# Design review: a helical minibinder against MolC

MolC is the ATP-binding protein of a molybdate importer from Pseudomonadota. The site combines loops rich in aromatic side chains with neighbouring helices that offer both hydrophobic and charged groups.

Target sequence, possibly a single domain: MNKALSVENLGFYYQAENFLFQQLNFDLNKGDILAVLGQNGCGKSTLLDLLLGIHRPIQGKIEVYQSIGFVPQFFSSPFAYSVLDIVLMGRSTHINTFAKPKSHDYQVAMQALDYLNLTHLAKREFTSLSGGQRQLILIARAIASECKLILLDEPTSALDLANQDIVLSLLIDLAQSQNMTVVFTTHQPNQVVAIANKTLLLNKQNFKFGETRNILTSENLTALFHLPMFEQQAQYKESFFTHFVPLYKTLLK

Starting binder sequence: DLEKIFEEFLKKLKRLEKFYSKKLKKMIEKGFKKALKNPVERKSFHEQFQILFFHFLDKLEKEEESQ

A model of the two together, with the target as the first chain:
């Protein structure tokens, strides 16, 4: 079977008759990178909660064919955990509630750190790290769960450009080198251009899903953001790519 | 299910009372109350609680070995 997940006629609301989603349809194959693109408050995190099974559909069905790992947008803790502690949290479903992690759990956690070249941080206090480092450790935690489908909630939103690039590069490597399926939420269309082959646009109750090259257009982005989004074909050396320019009013006198 | 697990945790936490502050205990209890009412908070609480509980168990075992 090549499917990673299937969403059919999905309907959901928190308050009766106020649907956040209605008739939402999409599916992913193993190895796809899906960007869920939309503005804040449009239901991106709720969709991830539904895929995680935290909420049940009111209508339709969700079928997930791969084990899921989750990277939340924010993580906070009342305790000074080490980096290794954070990554070990990804082993939670493999450890009885009142039992200690076993040697295998430590091995898997250290392998996740090794994949990211972060083993030297294992004993550091998590909160002593830069924001970019913390984001990579949260991804390592998801990798340590041994998931094949990783869901990331706004994984770059709090990062500077260099760290955004590191995270985006990691997501494509997870799909290409580690045979993972990736779903991430974002409100930045140029990040979708950078790594996603599939796009789901969330515009209130209007949804568009398909191949990124077909979905990510000036017309669709202008409708989504209520701001003209100019499609530009760019070239840098031997690379050709699409770039979307938001046309802020001050640029258009 | 979550309430039963947390009640067992509180029993074990009582035995570990000398290893943690009242402030930390209140924070754990507050986190549990959130987890009880909110499925999204439940996952984060469970993951963090397991690692924290492991650290306290390790301290208790070391103290029992020294008696």
């Amino acid at each position: 079977m090549n499917k990673a997940l299937s969403v059919e006629n999905l309907g959901f609301y928190y308050q009766a008759e106020n649907f956040l989603f209605q008739q939402l349809n999409f599916d992913l194959n193993k190895g796809d990178i899906l960007a869920v693109l939309g503005q804040n408050g449009c239901g991106k995190s709720t969709l991830l909660d539904l895929l995680l099974g935290i909420h049940r559909p009111i209508q339709g069905k969700i079928e997930v064919y791969q084990s899921i790992g989750f990277v939340p947008q924010f993580f906070s803790s009342p305790f000074a955990y080490s980096v290794l502690d954070i990554v070990l949290m990804g082993r939670s479903t493999h450890i009885n509630t009142f039992a200690k992690p076993k040697s295998h759990d430590y091995q898997v956690a250290m392998q996740a750190l090794d994949y990211l070249n972060l083993t030297h941080l294992a004993k550091r206090e998590f909160t002593s790290l830069s924001g970019g480092q913390r984001q990579l450790i949260l991804i390592a935690r998801a990798i340590a769960s041994e998931c094949k489908l990783i869901l990331l909630d706004e994984p770059t939103s709090a990062l500077d450009l260099a760290n955004q690039d590191i995270v985006l590069s990691l997501l494509i490597d997870l799909a290409q080198s580690q045979n993972m399926t990736v779903v991430f939420t974002t409100h930045q269309p140029n990040q979708v251009v950078a790594i996603a082959n599939k796009t789901l646009l969330l515009n209130k109750q209007n949804f568009k899903f398909g191949e990124t090259r077909n979905i990510l257009t000036s017309e669709n982005l202008t409708a989504l953001f209520h701001l003209p989004m100019f499609e530009q074909q760019a070239q840098y050396k031997e690379s050709f790519f699409t770039h979307f320019v938001p046309l802020y009013k001050t640029l258009l006198k | 299910d979550l309430e039963k697990i947390f009640e067992e945790f509180l029993k074990k936490l009582k035995r570990l009372e000398k290893f943690y502050s009242k402030k930390l205990k209140k924070m754990i209890e507050k986190g549990f109350k959130k987890a009880l009412k909110n499925p999204v908070e439940r996952k984060s609480f469970h993951e963090q609680f397991q690692i924290l509980f492991f650290h306290f168990l390790d301290k208790l075992e070391k103290e029992e070995e020294s008696q």

The binder has 67 residues in three helices. On helix 3, its Q48 and I51 lie against target Y81 and M89, H55 hydrogen-bonds to target D85, and D58 and E61 form salt bridges with target K100. Helices 1 and 3 both contact target F98. All structures and outcomes here are computed, and none has been measured.

## 1. K12H/P39G/Q48L

K12H/P39G/Q48L is predicted to weaken binding relative to the starting design, and the mutant cannot be placed reliably. Binder K12 originally touches target F98, and P39 touches target I54. Leucine cannot reproduce the side-chain hydrogen bond from Q48 to the target S76 backbone, which is one possible cost.

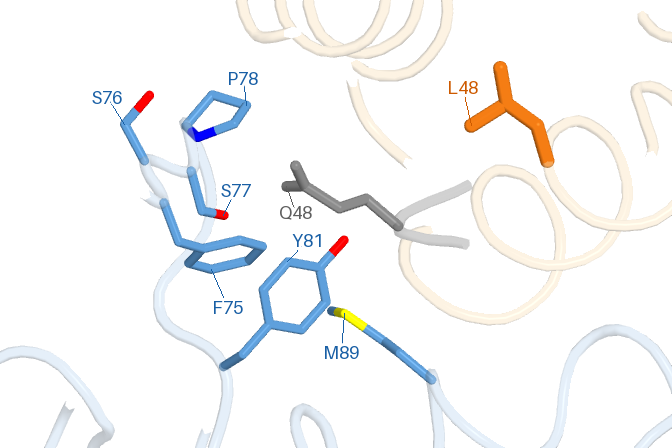
Q48L laid onto the earlier pose, with the old side chain gray, the new one orange, and target F75, S76, S77, P78, Y81 and M89 blue. These views use one predicted model apiece and draw its polar contacts as dashes; the discussion ignores those that don't recur across predictions.

## 2. I51Y/F53Y

I51Y/F53Y underperforms the starting design in silico and yields no dependable complex. Binder I51 sits among target Y81, D85, L88 and M89, while F53 rests on target F98. Tyrosine may crowd the first position or add an unwelcome hydroxyl at the second.

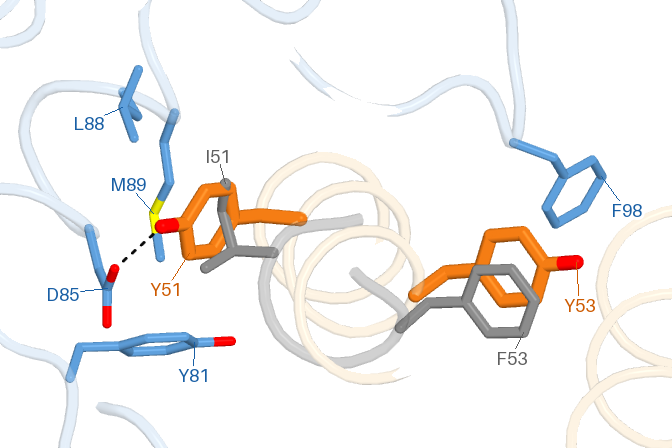
I51Y/F53Y with target Y81, D85, L88, M89 and F98.

## 3. I5W/F49L/F53K

I5W/F49L/F53K is predicted to be deleterious, so the starting design remains the running best. Binder F49 and F53 both lie against target F98, which I5 only grazes. The mutant's placement is uncertain, but exchanging these rings for leucine and a charged lysine plausibly erodes hydrophobic packing.

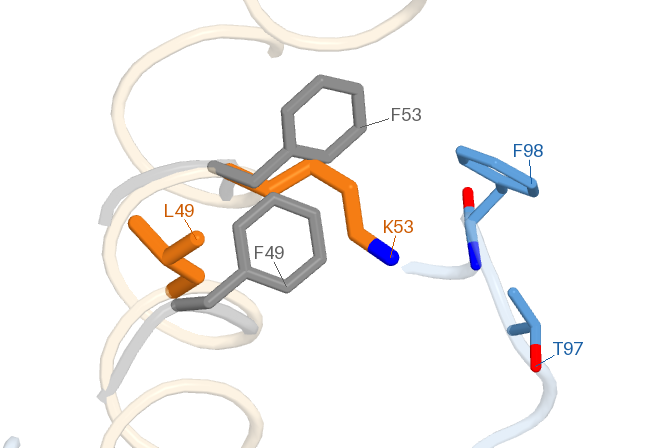
F49L/F53K beside target T97 and F98.

## 4. K12E/G31E/H46Y

K12E/G31E/H46Y is predicted to improve binding greatly and becomes the running best. Binder E31 reaches target P78 and F79, where glycine had no lasting contact. Y46 packs against and hydrogen-bonds to target T97, which histidine only brushed, and E12 keeps the contact with target F98.

Binder L24, M27 and I28 also engage target F79, while P39 leaves target I54 and Q48 loses its bond to target S76 and its packing on target S77. Recruiting more of helix 2 probably outweighs these losses, though no single replacement can be credited.

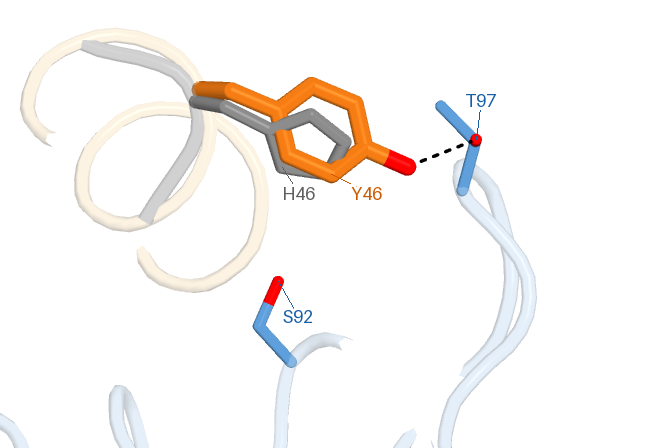
H46Y with target S92 and T97.

## 5. L52V/F53M

The L52V/F53M mutant is predicted to bind much worse than the new running best. Binder V52 retains leucine's contacts with target F79 and Y81, but M53 scarcely reaches target F98. Binder F9 also loses that ring, E31 loses target F79, and Q50 loses its hydrogen bond to target S92. The original pair may seat helix 3 in a way that supports these surrounding contacts.

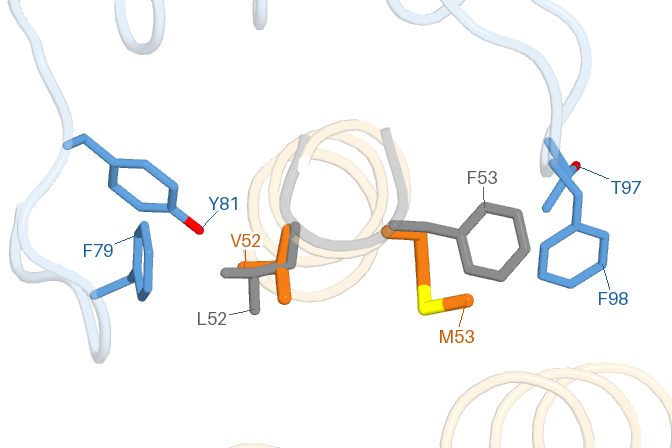
L52V/F53M with target F79, Y81, T97 and F98.

## 6. M27E/F49M

M27E/F49M is predicted to strengthen binding, and both replacements are carried forward. Binder F49 has no stable partner by this stage, whereas M49 packs against target F79. E27 also touches that ring, though it lacks the old methionine's contact with target P78. A flexible hydrophobic chain at position 49 may reach F79 more easily than a rigid ring does.

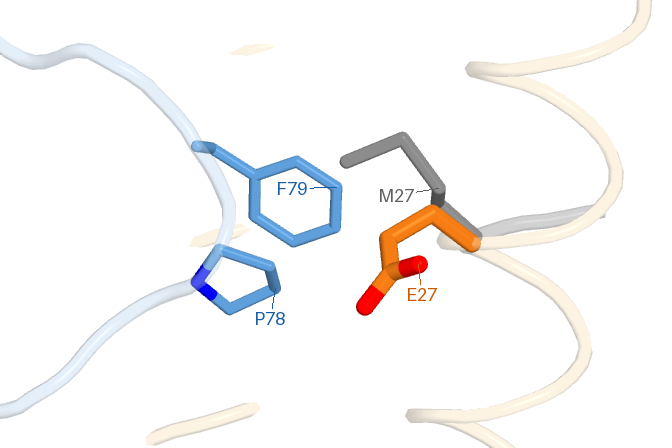
M27E beside target P78 and F79.

## 7. M49K/Q50L/H55R

M49K/Q50L/H55R is predicted to impair binding severely, and no trustworthy pose emerges. Lysine brings charge to where binder M49 meets target F79. Leucine cannot make Q50's hydrogen bonds to target S92 and the target I95 backbone. Arginine could pair with target D85 in principle, but may be too long to substitute for binder H55.

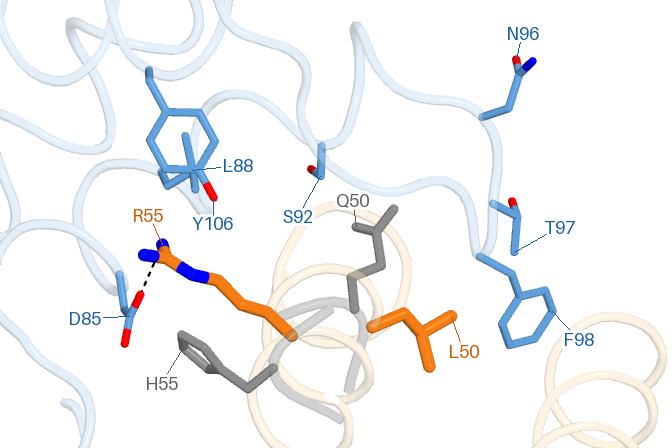
Q50L/H55R with target D85, L88, S92, N96, T97, F98 and Y106.

## 8. E27Q/Y46F

E27Q/Y46F is predicted to be neutral and is not kept. Binder Q27 touches target P78 as well as F79. F46 still packs against target T97 but lacks the hydrogen bond, and packing lapses between binder F9 and target T97 and between Q50 and target S92. Neither the charge at 27 nor the hydroxyl at 46 appears essential, although opposing effects could cancel.

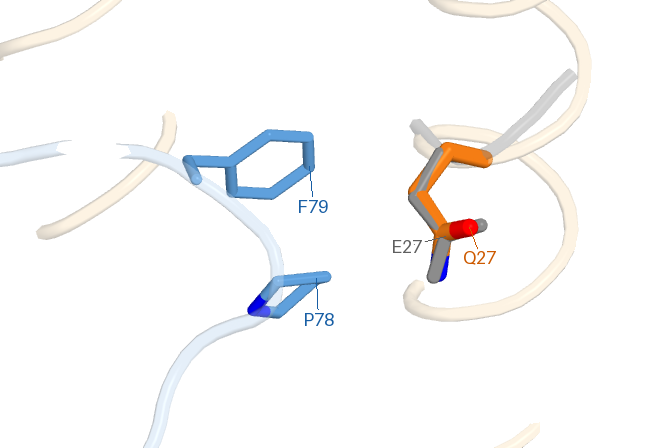
E27Q beside target P78 and F79.

## 9. E12N/E31K

In silico, E12N/E31K underperforms the running best. The shorter binder N12 loses target F98, and K31 keeps target P78 but loses F79, as do binder E27 and I28. Binder P39 and Q48 recover their starting contacts, suggesting a slide back toward the original arrangement, with helix 2 less engaged.

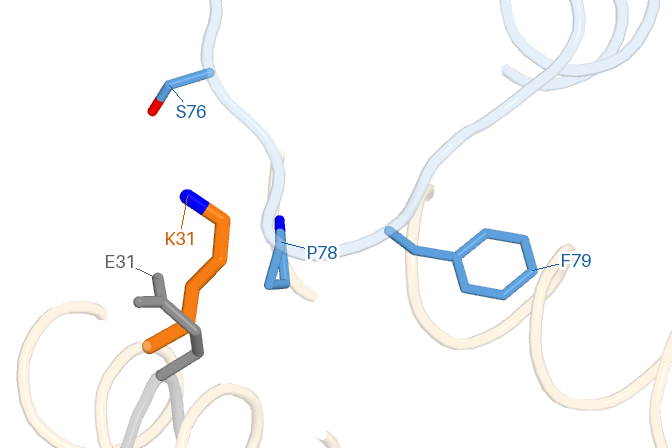
E31K with target S76, P78 and F79.

## 10. E8D/Y46L/Q48E

E8D/Y46L/Q48E is predicted to be strongly deleterious. Binder D8 still touches target F98, and E48 preserves glutamine's packing while hydrogen-bonding to target S77 and Y81. L46, however, loses target T97, and binder E47 and Q50 each give up a contact with target S92. Since phenylalanine appears tolerated at 46, losing the ring may matter, as may burying a charge at 48.

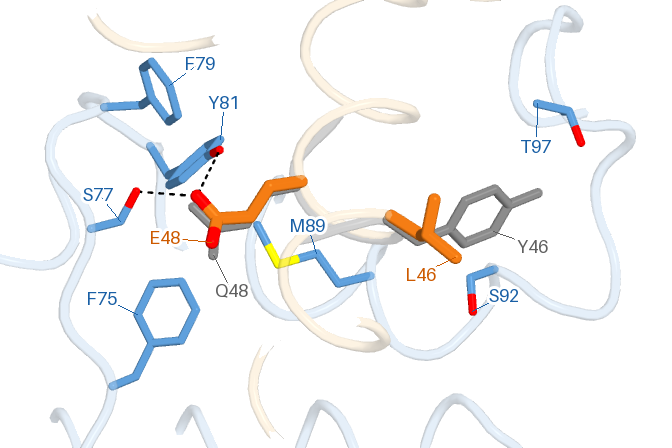
Y46L/Q48E with target F75, S77, F79, Y81, M89, S92 and T97.

## 11. Q50H/I51W/L52S

With Q50H/I51W/L52S, the design is predicted to bind far worse, and its position is unresolved. In the running best, Q50 hydrogen-bonds to target S92 and I95, I51 nestles against target L88 and M89, and L52 covers target F79 and Y81. Histidine may misalign the bonds, tryptophan may be too bulky, and serine offers little hydrophobic surface.

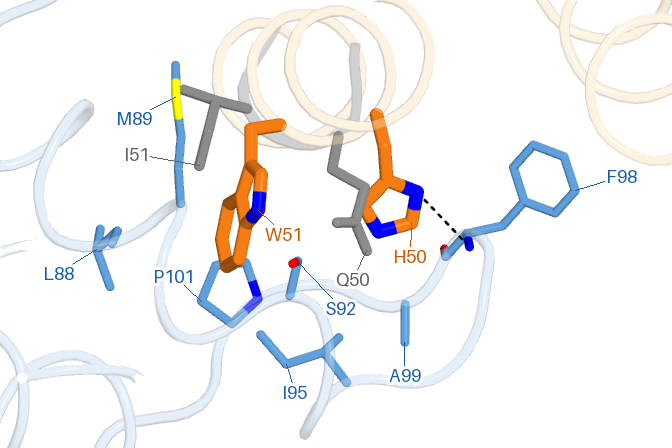
Q50H/I51W with target L88, M89, S92, I95, F98, A99 and P101.

## 12. E12H/P39R/F54R

E12H/P39R/F54R is predicted to weaken binding sharply, leaving no reliable structure to inspect. Beforehand, binder E12 touches target F98, P39 only skims target I54, and binder F54 lies against target K100, P101 and Y106. Arginine at 54 would trade aromatic packing for a positive charge beside a lysine, a plausible but unisolated cause.

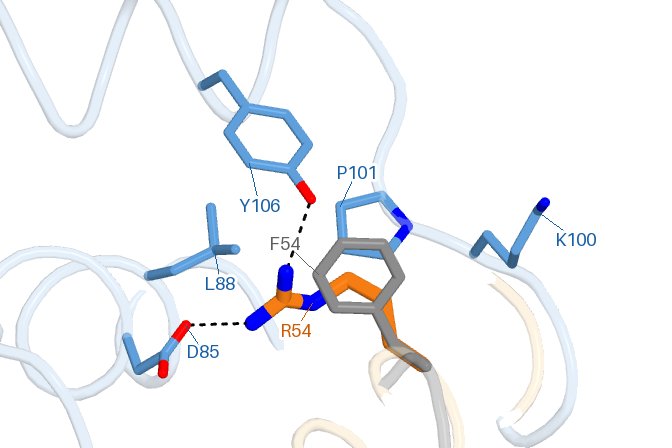
F54R with target D85, L88, K100, P101 and Y106.

## 13. E8M/I28V/H55S

E8M/I28V/H55S is predicted to impair binding. Binder M8 and V28 maintain the contacts with target F98 and F79, respectively. S55 loses histidine's hydrogen bond and packing with target D85, probably because it is too short. That is the clearest local loss, though binder L52 also leaves target Y81 and Q50 rearranges its contacts.

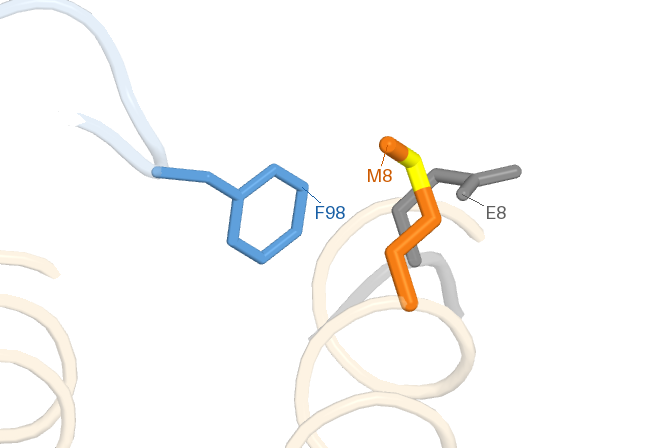
E8M beside target F98.

## 14. Q48L/I51T

Q48L/I51T underperforms in silico by a wide margin. Binder L48 keeps its backbone hydrogen bond to target Y81 and gains target F79, but gives up target F75, M89 and the bond to S77. The smaller, more polar T51 no longer reaches target L88. This central patch seems to need both polar bonding and hydrophobic filling.

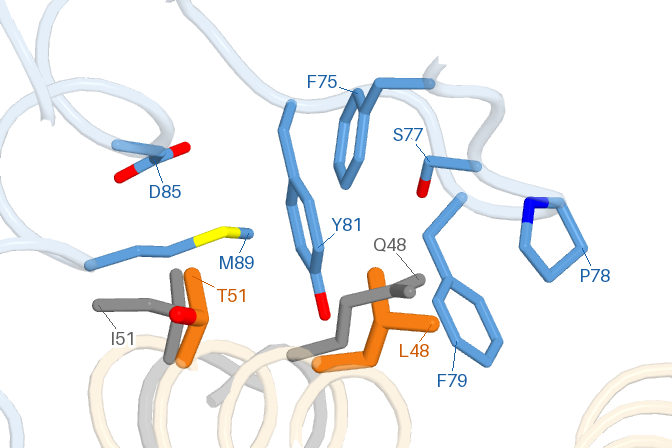
Q48L/I51T with target F75, S77, P78, F79, Y81, D85 and M89.

## 15. E7K/V40K/K43Q

E7K/V40K/K43Q is predicted to be beneficial and becomes the running best. Where binder V40 hardly met target D49 and I54, K40 packs against D49 and forms a salt bridge with it. Binder Q43 comes only into glancing contact with target S92, position 7 still has no steady partner, and F9 loses target T97. The new charge pair is the likeliest explanation, although it is not tested alone.

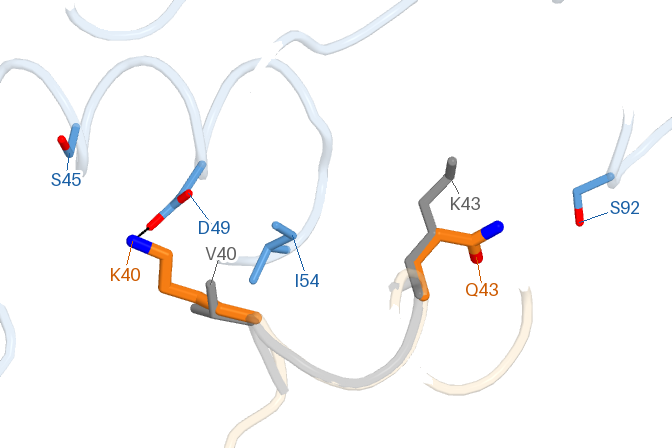
V40K/K43Q with target S45, D49, I54 and S92.

## 16. E41F/Q48E

E41F/Q48E is predicted to bind much worse, and the mutant cannot be positioned with confidence. Binder E41 has no regular target partner, whereas Q48 packs among target F75, Y81 and M89 and hydrogen-bonds to target S77. Both mutants containing Q48E fare very poorly, consistent with a penalty for charge in these largely hydrophobic surroundings.

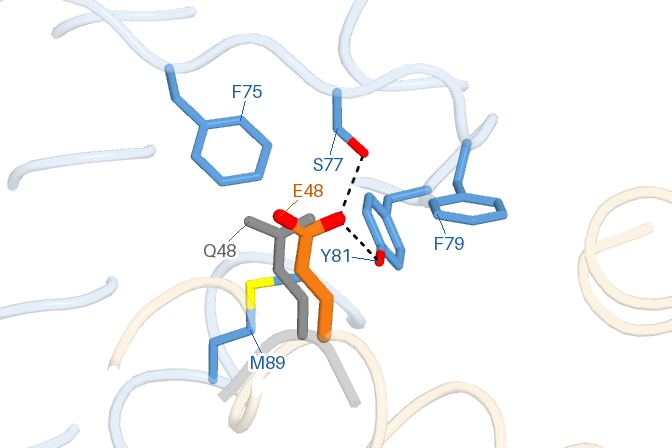
Q48E with target F75, S77, F79, Y81 and M89.

## 17. L24D/I28V

L24D/I28V is predicted to weaken binding greatly. Both binder positions go from packing against target F79 to merely brushing it. Binder E31 loses the ring too, and Q50 loses its bond to the target S92 backbone. Because V28 retains its packing in mutant 13, the short, charged D24 is the stronger suspect.

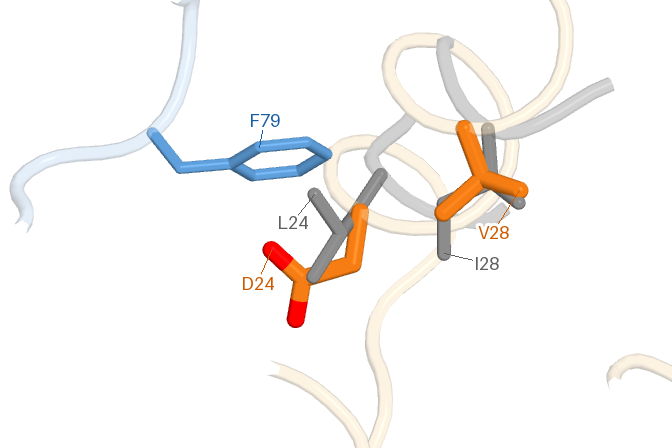
L24D/I28V beside target F79.

## The final design and what MolC favors

The best design overall is mutant 15, which carries E7K/K12E/M27E/G31E/V40K/K43Q/H46Y/F49M. It is predicted to bind far better than the starting design, with a confidently modelled interface.

Final binder sequence: DLEKIFKEFLKELKRLEKFYSKKLKKEIEKEFKKALKNPKERQSFYEQMQILFFHFLDKLEKEEESQ

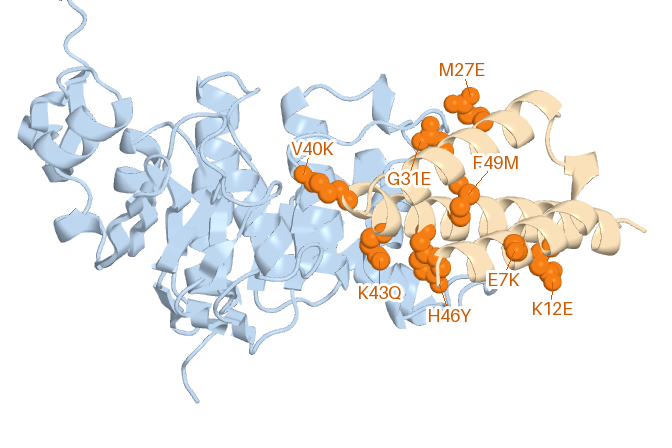
The final complex, with the target pale blue, the binder pale orange, and side chains that differ from the start as orange spheres.

The predictions favor a central helix that mixes hydrogen bonding with closely fitted hydrophobic groups. Its polar anchors are neutral Q48 at target S77 and Y81, Q50 at target S92 and I95, and H55 at target D85. Between them, aliphatic I51 and L52 cover the patch around target Y81. Aromatic rings appear to suit binder positions 46, 53 and 54, facing target T97, F98 and P101, respectively.

Around that core, the predictions favor enclosing target F79 with hydrophobic L24, I28 and M49 and long polar side chains at 27 and 31, while binder E8, F9 and E12 flank target F98. Complementary charges finish the edges, with K40 at target D49, and D58 and E61 at target K100. Since every mutant combines replacements, the cautions are inferences: avoid charge at binder positions 24, 48, 49, 53 and 54, bulky rings at 51, and shorter side chains at 51, 52 and 55.